# A minibinder against a DUF386 family protein

The starting design is a helical minibinder of 73 residues, resting mainly through helices 3 and 5 on the strands and loops of a DUF386 family protein from Bacteroidota.

Target: MKSTILQIALFSAAALFAGCSGNNDPSAWSGQKLDRWFEKGEWLNGLKAVPDQSVSRKTFAVSYFRNKDRWDKAFVYLKNISPDDLEPGRHDIDGDNLYASVSEYISKDPEEAQYEAHRKYIDIQYVLSGKELIGLAPASELDELLEEYDPEKDIEFMTVRNPAMLNAVPGRLFFFFPGELHCPGLKDGENSPVKKVVIKVKVD

Starting design: MTYEEERENLKPSEMLAFLARLKKKEGDMTGLEKRLFRQFEDIVYNDPEGRHSVPFYQMYKYFKERFFPGESQ

Predicted complex (target, then binder):
Amino acid sequence: MKSTILQIALFSAAALFAGCSGNNDPSAWSGQKLDRWFEKGEWLNGLKAVPDQSVSRKTFAVSYFRNKDRWDKAFVYLKNISPDDLEPGRHDIDGDNLYASVSEYISKDPEEAQYEAHRKYIDIQYVLSGKELIGLAPASELDELLEEYDPEKDIEFMTVRNPAMLNAVPGRLFFFFPGELHCPGLKDGENSPVKKVVIKVKVD
Amino acid sequence: MTYEEERENLKPSEMLAFLARLKKKEGDMTGLEKRLFRQFEDIVYNDPEGRHSVPFYQMYKYFKERFFPGESQ
């Protein structure tokens, strides 16, 4: 009797808490709680992928819970694609709020490197076949603005100081948030064929 | 010759001749290489502006080394 009543009350409180899990505010989490949540990987929605060490866990967690439905749709999309059957081009998942851009190319030489940044969309970059390097630098390492922000294309171009070079291989997730300076598509060793999906996740 | 000079000096007749040789290698291509080959072929036939692009030049260099190694130009 007492256990059943307490269970009903805890269920009601747990249901409210569980119903508010999408409103969780990771900005107040301890580093330990953040790492446990991230490493548990429930946010992957069953996608068998590995987040790169470059992923900013706090920035991602805050964004994830702010737009949980949108992020969940992105990971489910990635889980359900067949790499060999996915055609190049734009594929809407939720109109302009969430879309995939699929491309096939030969990785480029360093001489063609262009660092870019976005303001309206987050990049999820996910190589399906082949490999590439992605250069990454924080906004503080901006060297020279080469092309001013184009609001129609949501892009600006620059040079950067001291970039980190990230190894993009199939099954590895990269997130690039607005203001993060990144240069994808660079050759890793020899120029080689790459098939990649980039999911654009609209920020608010 | 600089990278940019090599890219801009690709002549239509040379690309048509290269394409004819490359077509004979299609049976040795992976699925992704075949898709890239179709892009390359379409640019050669139908897109003279695209022939000067970085993506086109990267495909040309890749296919040349992949299927005709040691034939430097």

The binder's L32, L36, M59 and Y62 cover a surface around the target's I106 and P193, while its R35 and K61 pair with acidic target residues. All structures and outcomes here come from computation, and none has been checked by experiment. Each variant is compared with the working design, the best so far.

## Helices 3 and 5

The binder's L32, in helix 3, rests against the target's E104, P193, V194 and K195. How does L32F rate: does it help, hurt or make no difference? It is predicted to hurt. No reliable bound arrangement emerges, perhaps because the rigid ring fits poorly where leucine sat.

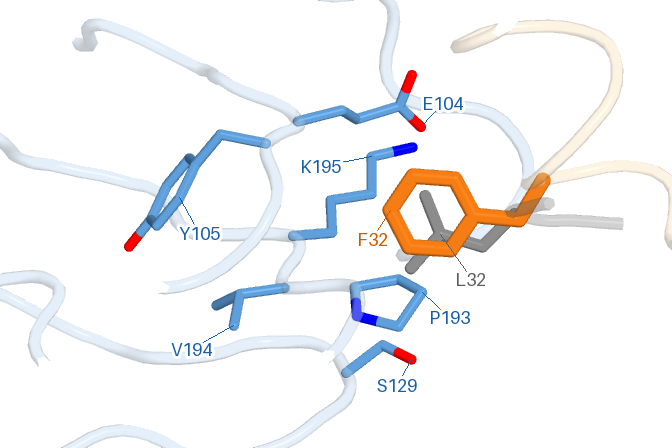
L32F near the target's E104, P193, V194 and K195, with the old side chain gray, the new one orange and target residues blue. Throughout, dashed lines are the polar contacts of just the one model drawn; some don't hold up in repeat predictions, and the text doesn't count them.

In helix 5, the binder's Q58 lies against the target's I106 and hydrogen-bonds to D109 and N191. Would a Q58M variant lose grip? No, its predicted grip tightens greatly, and it becomes the working design. Methionine lies along the target's I106, K108 and D109, and the binder's Y3 gains a hydrogen bond to D109. A flexible, nonpolar chain probably suits this surface better than an amide.

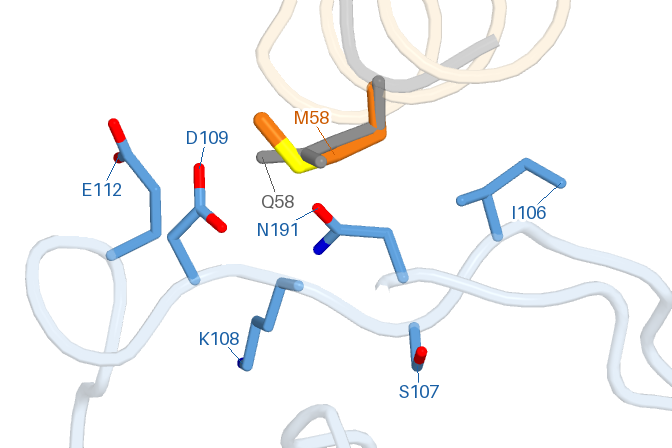
Q58M beside the target's I106, K108, D109 and N191.

## Helix 1

The binder's Y3 lies against the target's D109 and E112, hydrogen-bonding to both. Suppose Y3V were present: would this be a poorer binder? Yes, a poorer one is predicted. Valine only grazes E112, and seems too short to replace tyrosine's ring and hydroxyl.

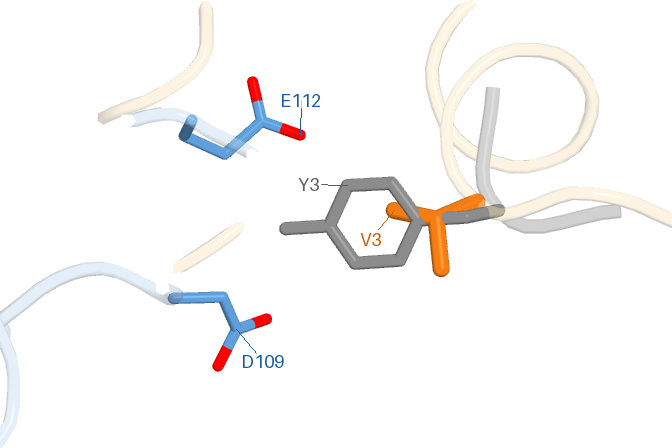
Y3V near the target's D109 and E112.

The binder's E8 makes no lasting contact with the target. Is E8L helpful, harmful or neutral? Neutral, by prediction, so E8 stays. Leucine finds no partner either, which probably explains the indifference.

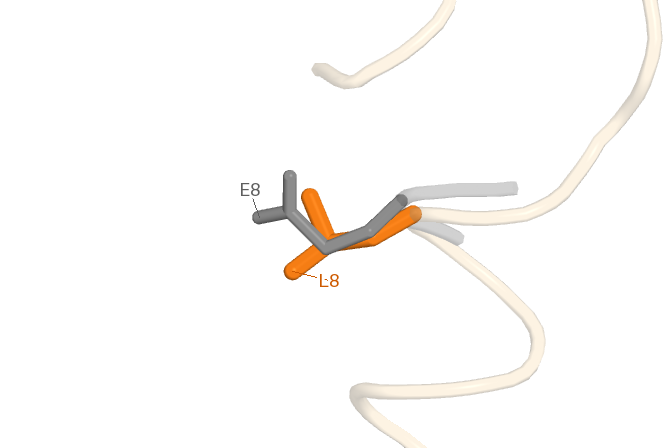
E8L, with no target residue close enough to show.

## Around the target's P193, E104 and D109

The binder's Y62, in helix 5, nestles against the target's I106, S192 and P193. If Y62E were made, would the grip loosen? Yes, the modelled grip loosens sharply, and the variant has no dependable placement. Replacing a broad ring with a charge likely spoils the cover over this largely nonpolar patch.

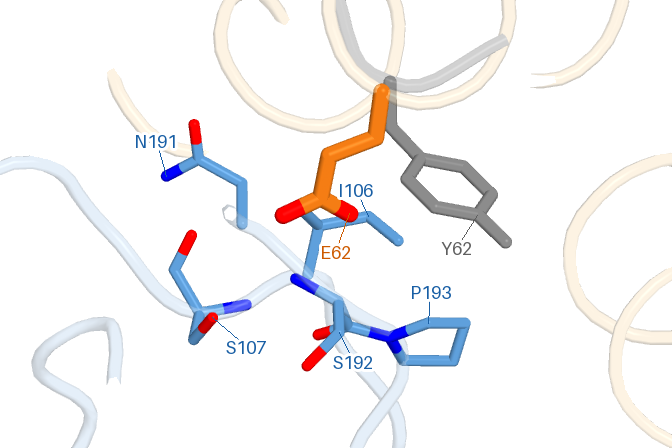
Y62E laid onto the working design's pose, near the target's I106, S192 and P193.

In helix 3, the binder's R35 forms salt bridges with the target's E87 and E104, close to the like-charged K195. Would R35K make a poorer binder? No, it is expected to be about as good, and R35 stays. Lysine keeps the salt bridges, though the binder's L32 loses contact with K195. Positive charge appears to matter more here than the group carrying it.

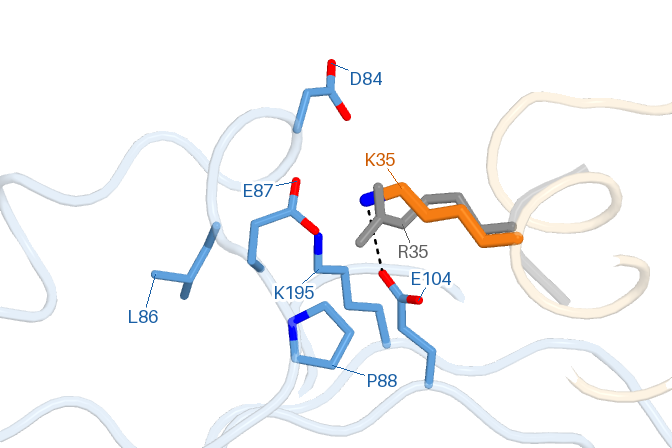
R35K among the target's E87, E104 and K195.

Back in helix 1, the binder's Y3 still hydrogen-bonds to the target's D109 and E112. How does Y3F rate? It hurts predicted binding. The ring still meets E112 but loses the hydrogen bonds, and the binder's M58 shifts from the target's K108 and D109 to N191. The hydroxyl seems to help hold this region in place.

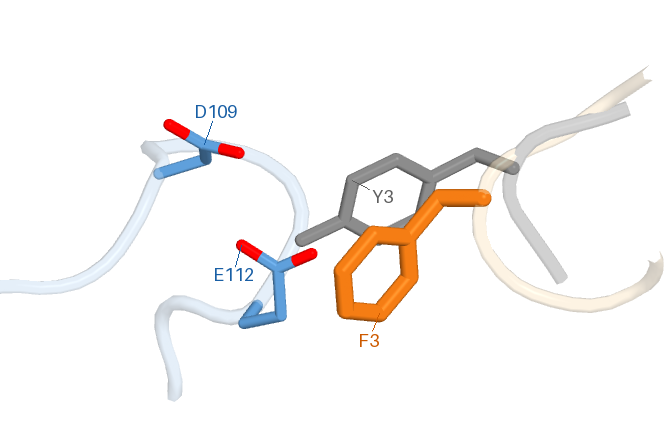
Y3F beside the target's D109 and E112.

The binder's Q39, in helix 3, hydrogen-bonds to the backbone of the target's E104. Would a Q39Y variant lose grip? Yes, its computed grip loosens. Tyrosine also hydrogen-bonds to E104, but the backbone link is gone, suggesting that the slimmer amide is better placed.

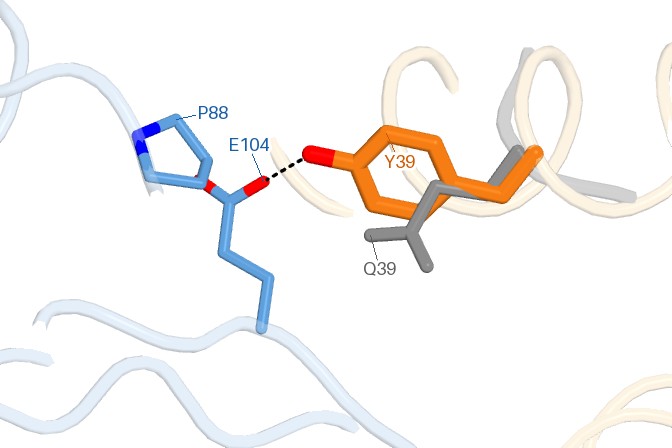
Q39Y near the target's P88 and E104.

On the same helix, the binder's E33 only brushes the target's P193. With E33Q, would this be a poorer binder? Yes, according to the prediction. Glutamine makes no lasting contact, and the binder's L32 and M59 lose touch with the target's K195 and I106, respectively. The acid may indirectly support the binder's fit.

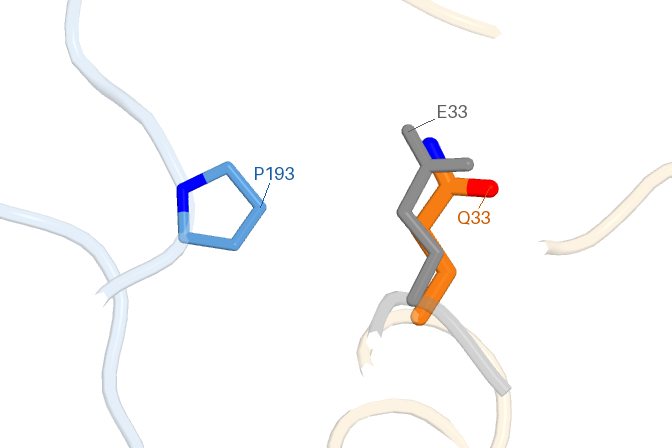
E33Q near the target's P193.

## The rim of the interface

The binder's E65, in helix 5, has no regular partner on the target. Does E65K help, hurt or change nothing? It is predicted to help, and joins Q58M in the working design. Lysine forms a salt bridge with the target's E190, so the gain plausibly comes from offering that acidic loop residue an opposite charge.

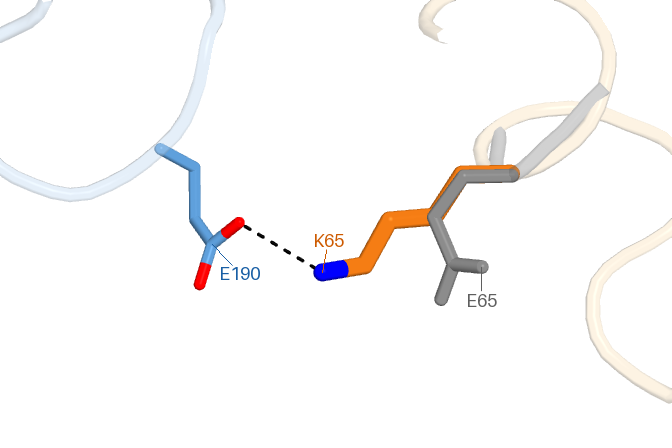
E65K beside the target's E190.

In helix 1, the binder's E4 has no lasting target contact. If E4R were made, would the grip weaken? No, the predicted grip stays about the same, and E4 remains. Arginine also reaches nothing; reversing a charge seems to offer little without a partner nearby.

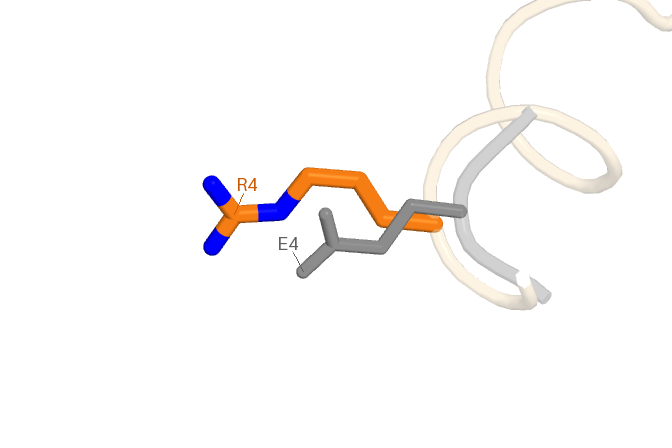
E4R, with no target residue within drawing distance.

The binder's E33 lies at the fringe of the target's P193. Suppose E33L were present: would binding be poorer? Yes, much poorer in the prediction, with no trustworthy bound arrangement. Both replacements remove the negative charge, which may matter, but such a faint contact does not explain so large a loss.

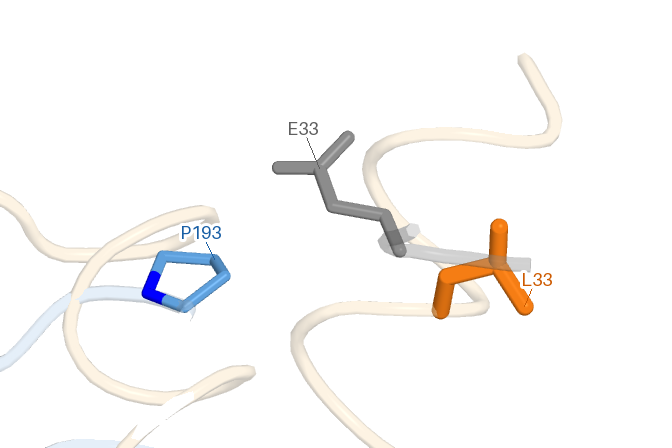
E33L placed on the working design's pose, near the target's P193.

## Helices 1 and 3 along the target's E104 to E112 stretch

The binder's Y3 now hydrogen-bonds to the target's D109 and rests against both D109 and E112. How does Y3E rate? It is predicted to hurt. Glutamate brings a like charge near D109, and the binder's R7 loses a salt bridge that the working design makes with E112. Repulsion probably compounds the loss of tyrosine's contacts.

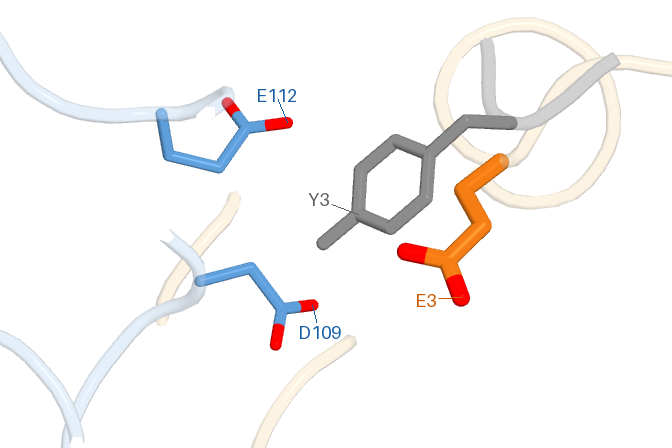
Y3E near the target's D109 and E112.

The binder's L36, in helix 3, sits against the target's E104, Y105, I106 and P193. Would an L36M variant lose grip? Yes, its modelled grip loosens greatly. Methionine keeps the other contacts but loses E104, while the binder's R7, Q39 and M59 lose their links to the target's E112, E104 and I106, respectively. Leucine's branched shape may seat the whole interface.

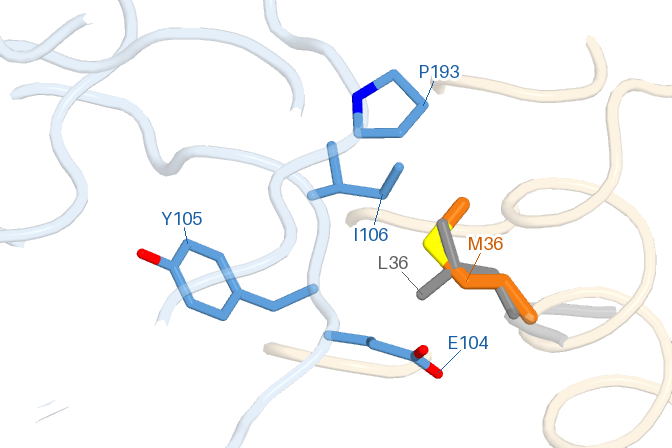
L36M among the target's E104, Y105, I106 and P193.

The binder's Y3 touches the target's E112 and hydrogen-bonds to D109. With K65 now in place, would Y3F make a poorer binder? Yes, a poorer one is again predicted. Phenylalanine retains only the E112 contact, the binder's M58 shifts toward the target's N191 as before, and R7 loses its salt bridge. This again points to the hydroxyl.

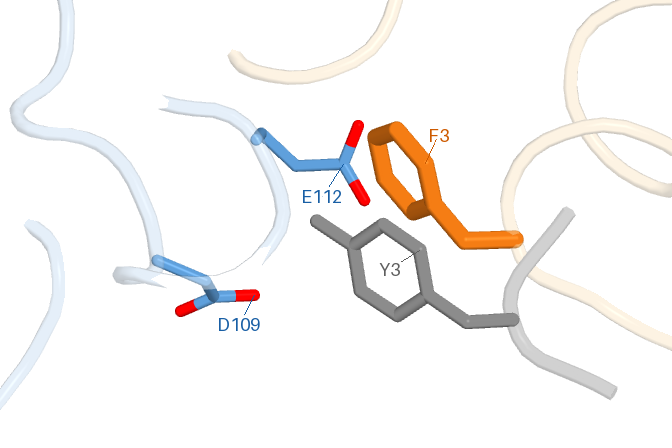
Y3F in the design carrying K65, beside the target's D109 and E112.

## What this target wants

The best design carries Q58M and E65K, and is predicted to bind far better than the start, with a confidently modelled interface.

Final design: MTYEEERENLKPSEMLAFLARLKKKEGDMTGLEKRLFRQFEDIVYNDPEGRHSVPFYMMYKYFKKRFFPGESQ

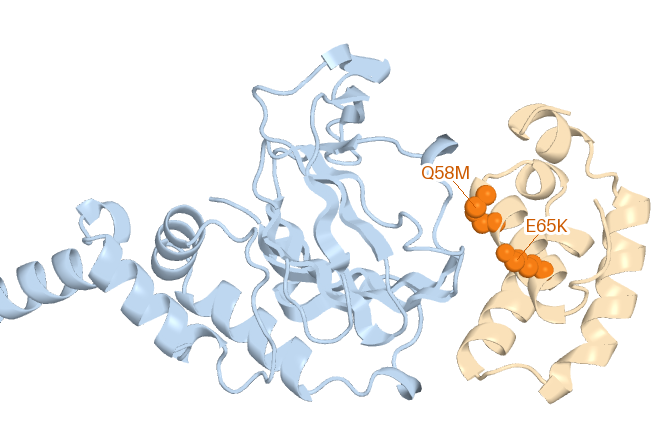
The final complex, with the target pale blue, the binder pale orange and side chains that differ from the start as orange spheres.

The predictions favor close-fitting side chains around the target's I106 and P193: leucine at binder positions 32 and 36, methionine at 58 and tyrosine at 62. Around these, they favor partners for the target's acidic residues: tyrosine at 3 for D109, arginine or lysine at 35 for E87 and E104, and lysine at 65 for E190. The binder's R7 and K61 also form modelled salt bridges, though neither is varied here. Glutamine is preferred at 39, for the target's E104 backbone, and glutamate at 33, for unclear reasons.

The predictions argue against reshaping either leucine, placing acids at binder positions 3 or 62, removing the hydroxyl at 3, or neutralizing 33. The mutations tried at 4 and 8, away from the target, bring no predicted gain.